# Editing a nanobody against an SLH domain-containing protein

The starting design was a 122-residue nanobody (VHH), modelled with all three CDR loops against an SLH domain-containing protein from Firmicutes bacterium CAG:137. The target sequence may represent one domain of that protein.

Target: MTGTTFCPDEAVTREQAATFLYRYVTEYLGLTPEQSGDLSGYSDSARISAYAREAVAWAVSESFLEGYGDGTLRPRANLTRAQMAKFLTILAQDF

Starting design: QVQLQESGGGLVQAGGSLRLSCAASGRTLFIRAMGWFRQAPGKEREFVAAVRWFTGDTYNADSVKGRFTISRDNAKNTVSLQMNSLKPEDTAVYYCAAARVSTREPEDYLYWGQGTQVTVSS

Here is the predicted structure of the unmutated complex.
């Protein structure tokens, strides 16, 4: 099995969504994104899973993922319905 | 269908300055990076500098760091390249380019201008 259907019934975290988009860009589209900048300004950047660090940094640098007004990224929080809609729109229209 | 139009090239003495400009028109909603490449005779096209379109963050080649500054005007869909302390080695055709992802790889850029010649005399 090589393909995975994105299943909206299962919770998807913000860092998982960033990772999926990053793999879409790098693996499916074959593009080479510029290495992303510093996330030290977010108080919870240490909570980003190791597998997702590069993707989250990239997603923030491109405004695919936005931080919250309290200075957090909330990488392990589940996507809200509004955030899921933005994610799917990016996949359908930005590439 | 993005059209890119460069301006500002020319002849300048070593140590001098030039400012290049590039305007984008058409369906620009999908652009995530805009920037500059250059190509000297007999050499490969090389990355100079670019801006991440929505965040405004910039990145540049080590060879021009501290001398060239890229800036963006969102309201006019333009980028500018301020080139200071120019050297004869900066002589090249400069190309504006745009991509769907921020990148340094020329093959990842989809849209290209016609190029503008920059010549730095010694």
């Amino acid at each position: 099995m090589t393909g995975t259907t994105f299943c909206p019934d299962e919770a998807v975290t913000r860092e998982q969504a960033a990772t999926f988009l990053y793999r879409y860009v790098t693996e499916y589209l074959g593009l080479t994104p510029e290495q992303s900048g510093d996330l030290s300004g977010y108080s919870d950047s240490a909570r980003i899973s190791a597998y997702a660090r590069e993707a989250v940094a990239w997603a923030v640098s491109e405004s695919f993922l936005e931080g919250y007004g309290d200075g957090t990224l909330r990488p392990r929080a589940n996507l809200t319905r509004a955030q899921m809609a933005k994610f799917l729109t990016i996949l359908a229209q930005d590439f | 269908q993005v059209q890119l139009q460069e301006s500002g090239g020319g002849l300048v003495q070593a140590g001098g300055s030039l400012r290049l400009s590039c305007a984008a028109s058409g369906r620009t909603l999908f652009i995530r990076a805009m920037g500059w490449f250059r190509q000297a005779p007999g050499k490969e096209r090389e990355f100079v500098a670019a801006v991440r379109w929505f965040t405004g963050d910039t990145y540049n080649a080590d060879s021009v760091k501290g001398r060239f500054t890229i800036s963006r005007d969102n309201a006019k869909n333009t980028v500018s390249l301020q080139m200071n302390s120019l050297k004869p080695e900066d002589t090249a055709v400069y190309y504006c380019a745009a991509a769907r992802v921020s990148t340094r790889e020329p093959e990842d850029y989809l849209y290209w201008g016609q190029g503008t010649q920059v010549t730095v005399s010694s």

Residues are numbered sequentially along each chain, without an antibody numbering scheme. The binder's CDR3 lay along the target loop from L31 to E34 and also reached target E62. From CDR2, R52 formed a salt bridge with that same glutamate, while CDR1 met target F64, Q93 and D94.

Every structure and binding effect described here was computed, and however plausible, none was measured. Each round edited the working design, meaning the best one so far, and was compared with it. All edited positions belong to the binder.

## Round 1: L29S

The binder's L29, in CDR1, had no persistent contact with the target. With serine there, predicted binding was much stronger, and this became the working design.

Serine made no lasting contact either. Elsewhere, binder F54 and R100 settled against target S63 and F95 respectively, while T55 lost its hold on target S61 and R52 stopped resting on target E34. The effect may have been indirect, through loop shape, but the contacts do not establish a cause.

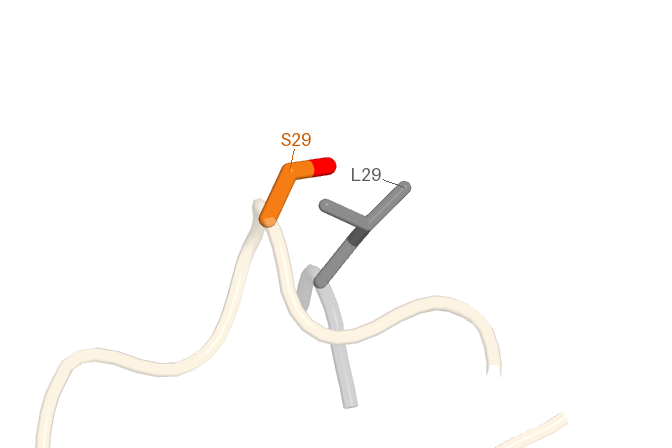
The L29S site, with no target residue near enough to draw; close-ups show old side chains in gray, new ones in orange and target residues in blue. Here and below, any dashes link polar atoms that lie close in one sampled model; the description keeps to bonds found in a majority of the models.

## Round 2: F30S/R52W

F30 in CDR1 rested against target D94. R52 hydrogen-bonded to target Q35 and S61 and paired with E62. Computed binding went down, and the pair was dropped.

S30 still touched D94, but W52 only leaned on target E34. Tryptophan has no charge to offer E62, so the missing salt bridge and hydrogen bonds are a likely cost, although the two edits were not separated.

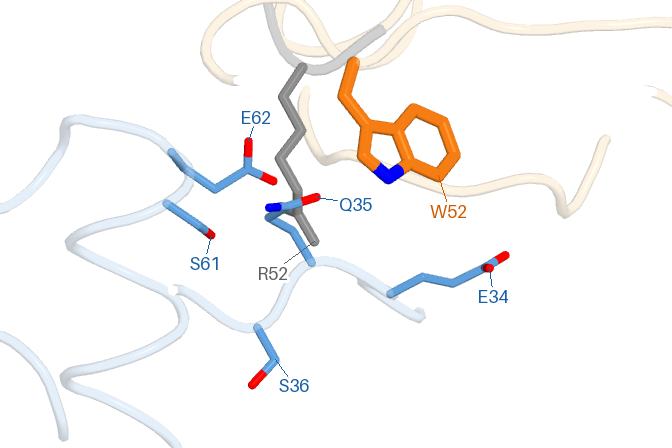
R52W with target E34, Q35, S36, S61 and E62.

## Round 3: S102L

S102 in CDR3 used its backbone to hydrogen-bond with target E34 and E62, and its hydroxyl to bond with E62. The leucine variant was expected to be a much weaker binder and was discarded.

Leucine preserved the backbone bonds and added contact with E34, but the side-chain bond to E62 disappeared. This suggests that a small polar group suits the spot beside the carboxylate better than hydrocarbon bulk.

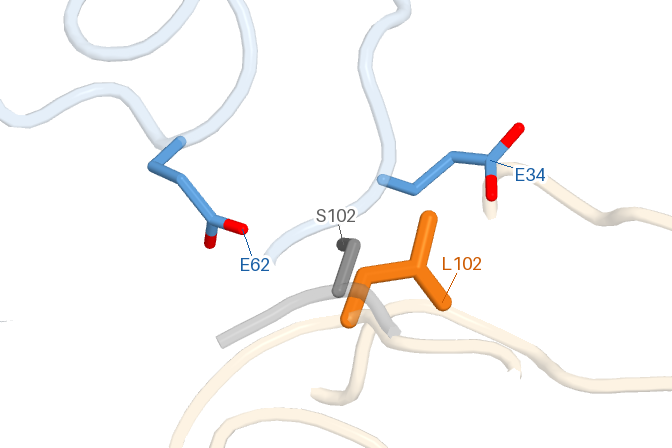
S102L with target E34 and E62.

## Round 4: F30R/T103N

F30 lay against target D94, and T103 in CDR3 hydrogen-bonded to the backbone of target T32. In predicted binding, the variant scored far below the working design.

R30 bonded to the backbone of target Q93, while N103 touched P33 and gave up the T32 bond. Binder F54 and R100 also lost their contacts with target S63 and F95. Threonine may help align the loop, but either edit could have been responsible.

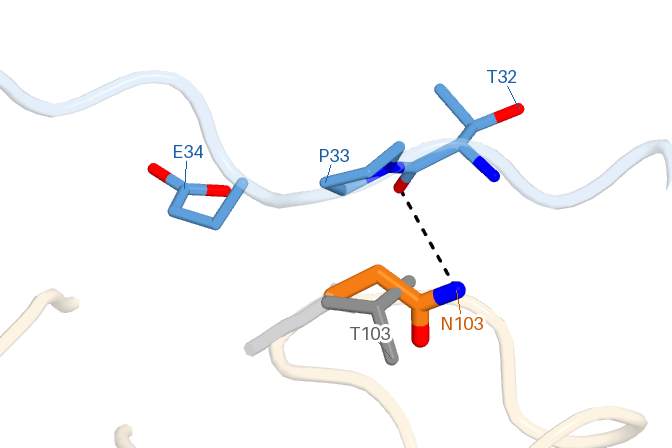
T103N with target T32, P33 and E34.

## Round 5: Y59S/R100M

Y59 in CDR2 leaned on target E34, and R100 in CDR3 on target F95. Computed binding fell sharply, so neither edit was kept.

S59 hydrogen-bonded to E34, but M100 only grazed target D94, and binder R32 lost its salt bridge with that aspartate. Removing a positive charge near the target's acidic C-terminal end may have hurt, as may removing the tyrosine ring.

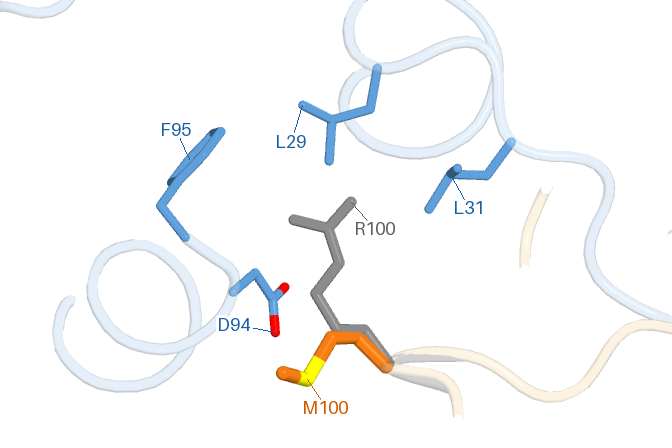
R100M with target L29, L31, D94 and F95.

## Round 6: F30T/D108F

F30 touched target D94. D108 in CDR3 sat against target L31 and hydrogen-bonded to the T32 backbone. Predicted binding was stronger, and both edits joined L29S in the working design.

F108 spread across target L29, G30 and L31, while T30 met Q93. Binder R100 gained a bond to the target D94 backbone, and R32 traded its D94 salt bridge for a bond to the target S63 backbone. An aromatic ring plausibly suits the leucine patch better than a carboxylate does, though the credit belongs to the pair.

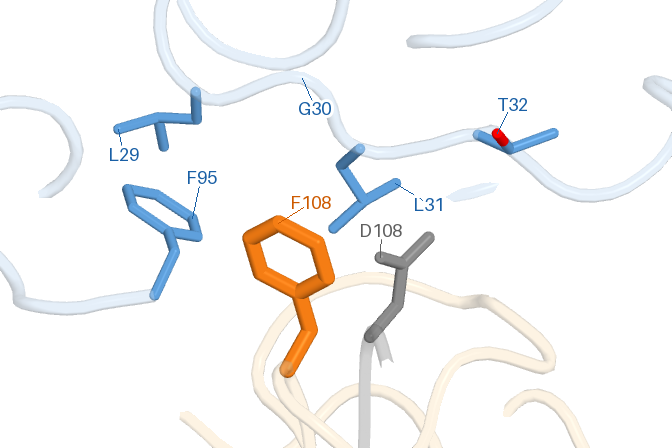
D108F with target L29, G30, L31, T32 and F95.

## Round 7: V101F/F108R

V101 in CDR3 nestled among target L31, W58, F64 and F95, and F108 covered target L29 through L31. This variant was expected to be a far weaker binder and was set aside.

F101 reached P33 but lost W58 and F64. R108 bonded to the F95 backbone but left L29 and G30. The larger ring probably fitted the hydrophobic pocket poorly, and arginine may have been a poor cover for the leucine patch.

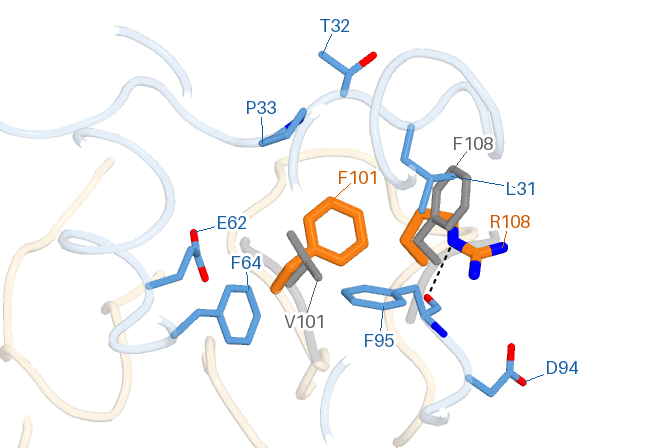
V101F/F108R with target L31, T32, P33, E62, F64, D94 and F95.

## Round 8: T30F/F108Y

T30 touched target Q93, and F108 lay over target L29, G30 and L31. Predicted binding was weaker, leaving the working design unchanged.

The restored F30 still touched Q93, and Y108 added hydrogen bonds to the target backbone at L29 and G30. However, binder R32 lost its bond to target S63, and V101 lost contact with target F64. New hydrogen bonds need not pay off, since polar groups must shed water to form them, but which edit mattered is unresolved.

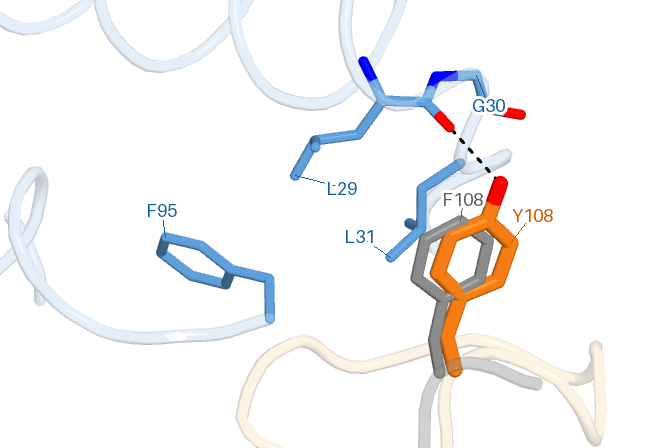
F108Y with target L29, G30, L31 and F95.

## Round 9: Y59H/R100H

Y59 rested on target E34. R100 lay along target Q93 and F95 and bonded to the D94 backbone. The double histidine variant scored below the working design in computed binding and was not retained.

H59 kept the E34 contact, and H100 kept the backbone bond but no longer met Q93 or F95. As with methionine earlier, arginine's reach and charge may have been missed, although position 59 changed both times too.

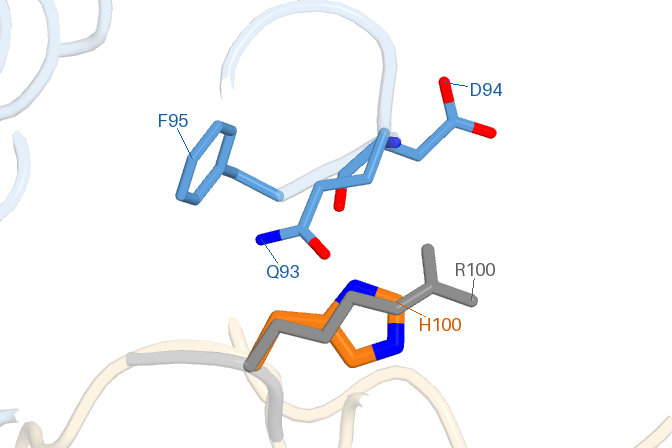
R100H with target Q93, D94 and F95.

## Round 10: R52L/S102R

R52 contacted target E34, Q35, S61 and E62, while S102 bonded to E34 and E62. Computed binding dropped steeply, and the edits were abandoned.

The variant could not be placed reliably on the target, so its contacts are unknown. Both edits replaced partners of E62, and an arginine at 102 was perhaps too large to take over their roles.

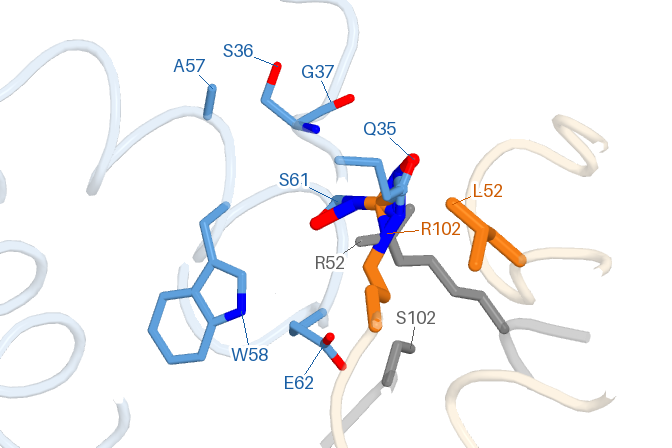
R52L/S102R with target Q35, S36, G37, A57, W58, S61 and E62.

## Round 11: F54Y

F54 in CDR2 rested against target S63. With tyrosine, predicted binding was essentially unchanged, and the working design kept phenylalanine.

Y54 made the same contact. The shared ring seems to do the work, with the added hydroxyl finding no evident partner.

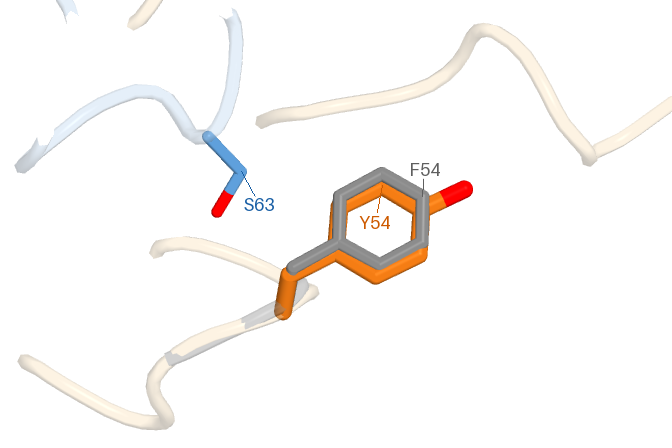
F54Y with target S63.

## Round 12: S102H/L110F

S102 bonded to target E34 and E62, and L110 in CDR3 touched target F95. The result was expected to be a much weaker binder and was not carried forward.

No dependable arrangement of the complex emerged. Crowding at 102 would agree with the leucine result, though a contribution from F110 cannot be excluded.

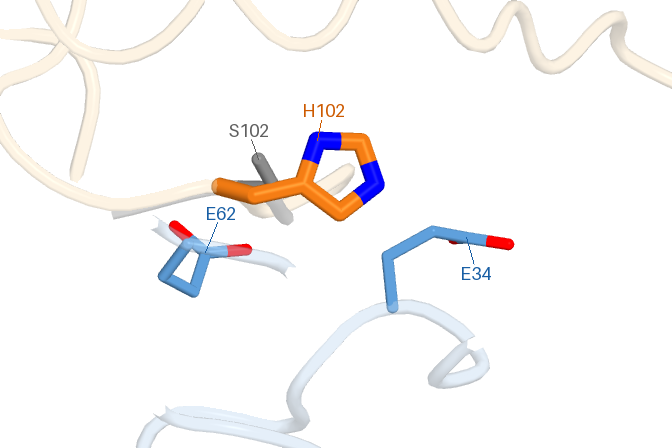
S102H, laid onto the working design's pose, with target E34 and E62.

## Round 13: F54S

This edit put serine in place of the ring lying against target S63. Predicted binding was far weaker, and F54 stayed.

The model no longer settled on a trustworthy pose. Since tyrosine was tolerated, this single edit suggests that a broad aromatic side chain matters here, either by covering S63 or by supporting CDR2.

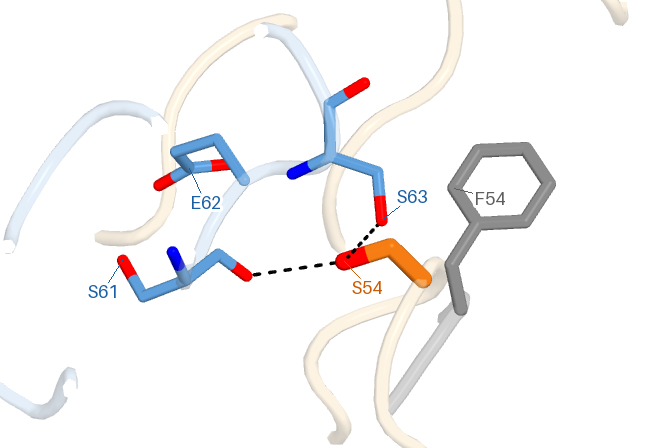
F54S with target S61, E62 and S63.

## Round 14: F54P/E105N

F54 contacted target S63, while E105 in CDR3 hydrogen-bonded to both the backbone and side chain of target T32. Computed binding went down a long way, and both edits were dropped.

The binder's placement was uncertain. Losing the ring could be explanation enough, given F54S, so this round says little about E105N itself.

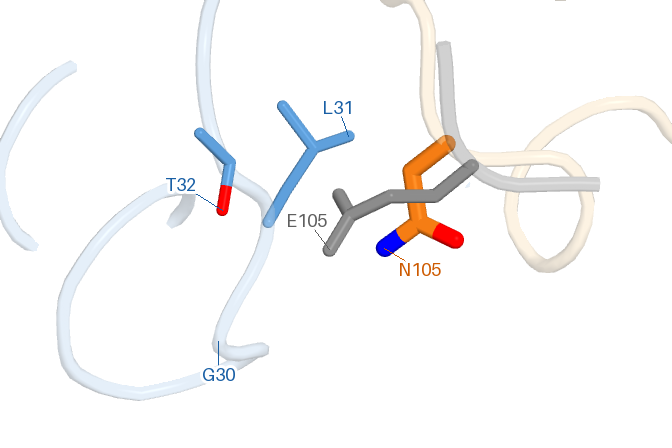
E105N, laid onto the working design's pose, with target G30, L31 and T32.

## Round 15: T55H/S102K

T55 in CDR2 only brushed target S61 and S63, whereas S102 was hydrogen-bonded to target E34 and E62. The variant scored well below the working design in predicted binding and was discarded.

There was no reliable pose to inspect. Lysine might seem a natural match for nearby glutamates, but size may matter more than charge at 102. The effect of H55 was not isolated.

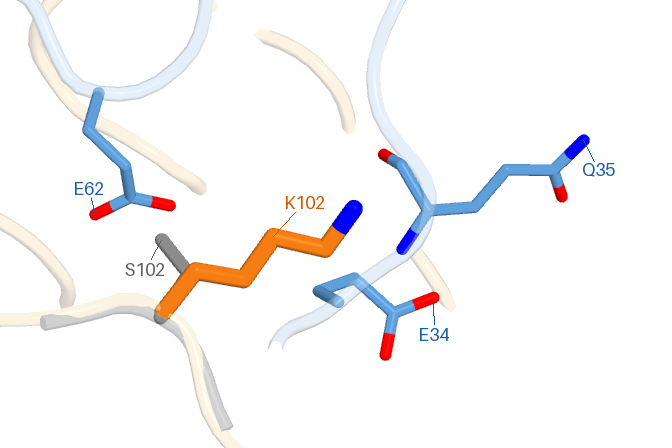
S102K, laid onto the working design's pose, with target E34, Q35 and E62.

## Round 16: R52K/L110G

R52 bonded to the target backbone at E34 and Q35 and paired with E62. L110 lay against target F95. Predicted binding was weaker, so both original residues remained.

K52 preserved the salt bridge and the E34 bond, and exchanged Q35 for bonds to target S36 and S61. G110 made no lasting contact, and binder R100 also came away from F95. With lysine doing much of arginine's job, the uncovered F95 is a plausible, unproven cause.

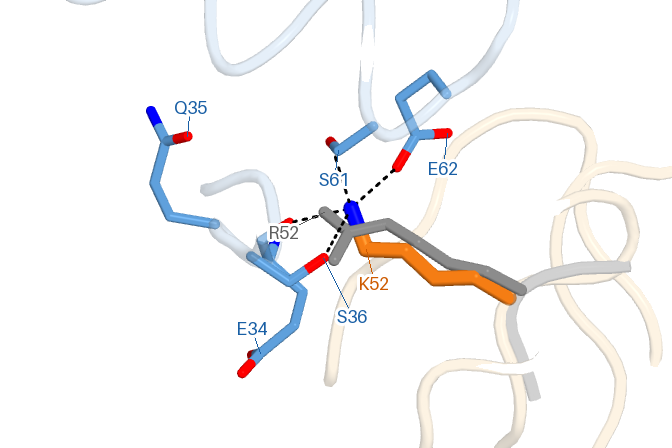
R52K with target E34, Q35, S36, S61 and E62.

## Round 17: F108P

F108 spanned target L29, G30 and L31. On changing it to proline, computed binding went down markedly, and phenylalanine was retained.

P108 reached only L31, and binder T30 and R32 lost their contacts with target Q93 and S63 respectively. This supports the value of covering the whole patch, although proline may also have distorted CDR3.

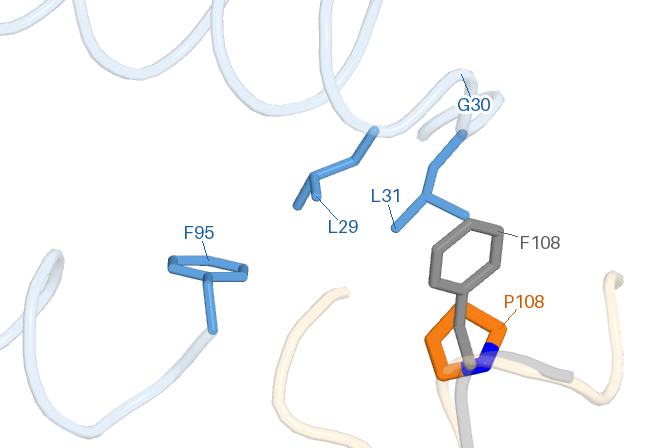
F108P with target L29, G30, L31 and F95.

## Round 18: T103E/R104H

T103 touched target L31 and bonded to the T32 backbone, while its CDR3 neighbour R104 formed a salt bridge with target E34. The variant was expected to be a far weaker binder and was not adopted.

Its position on the target was not predicted with confidence. Adding a negative charge and removing a positive one near E34 probably worked against this acidic surface.

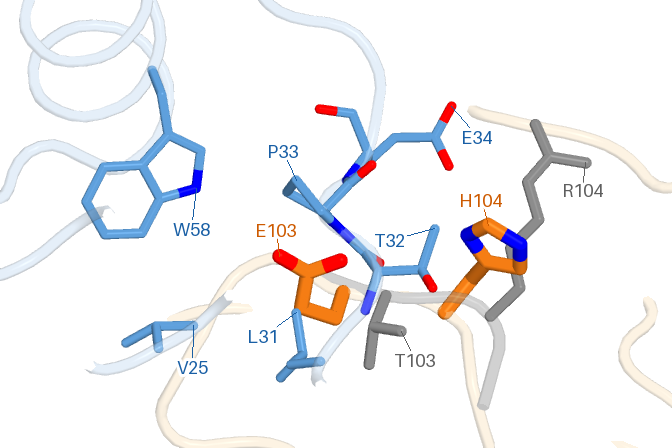
T103E/R104H, laid onto the working design's pose, with target V25, L31, T32, P33, E34 and W58.

## The best design

The best design came from round 6 and carried L29S/F30T/D108F. Its predicted binding was much stronger than that of the starting design, and its interface was modelled with confidence.

Final design: QVQLQESGGGLVQAGGSLRLSCAASGRTSTIRAMGWFRQAPGKEREFVAAVRWFTGDTYNADSVKGRFTISRDNAKNTVSLQMNSLKPEDTAVYYCAAARVSTREPEFYLYWGQGTQVTVSS

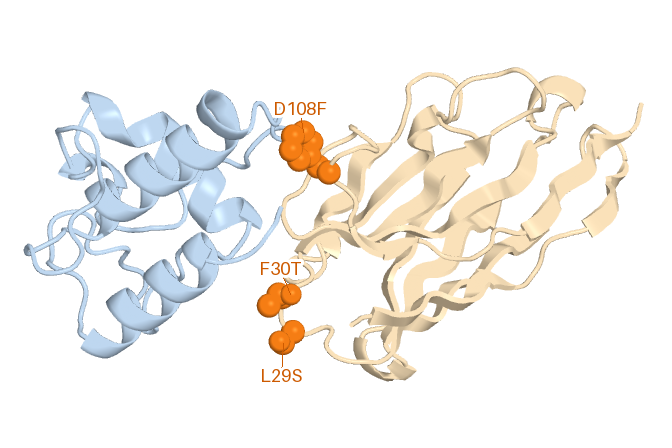
The final complex, with the target in pale blue, the binder in pale orange and the side chains that differ from the start as orange spheres.

## What this target wants from a binder

At the acidic centre formed by target E34 and E62, the predictions favor a small hydroxyl-bearing serine at binder position 102, supported by positive R52 and R104. Binder T103 and E105 add hydrogen bonds to target T32.

Around that centre, they favor well-fitted nonpolar contacts: compact V101 among target L31, W58, F64 and F95, phenylalanine at 108 across target L29 to L31, and phenylalanine or tyrosine at 54 against target S63. Binder R100 and L110 cover target F95. In CDR1, serine was preferred to leucine at 29 despite making no steady contact, and T30 was gained only alongside F108.

The clearest things to avoid, on these predictions, are bulk at 102, loss of the ring at 54 and proline at 108. Paired edits argue more tentatively against enlarging 101, shrinking 110, replacing T103 or removing the positive charges at 52, 100 and 104.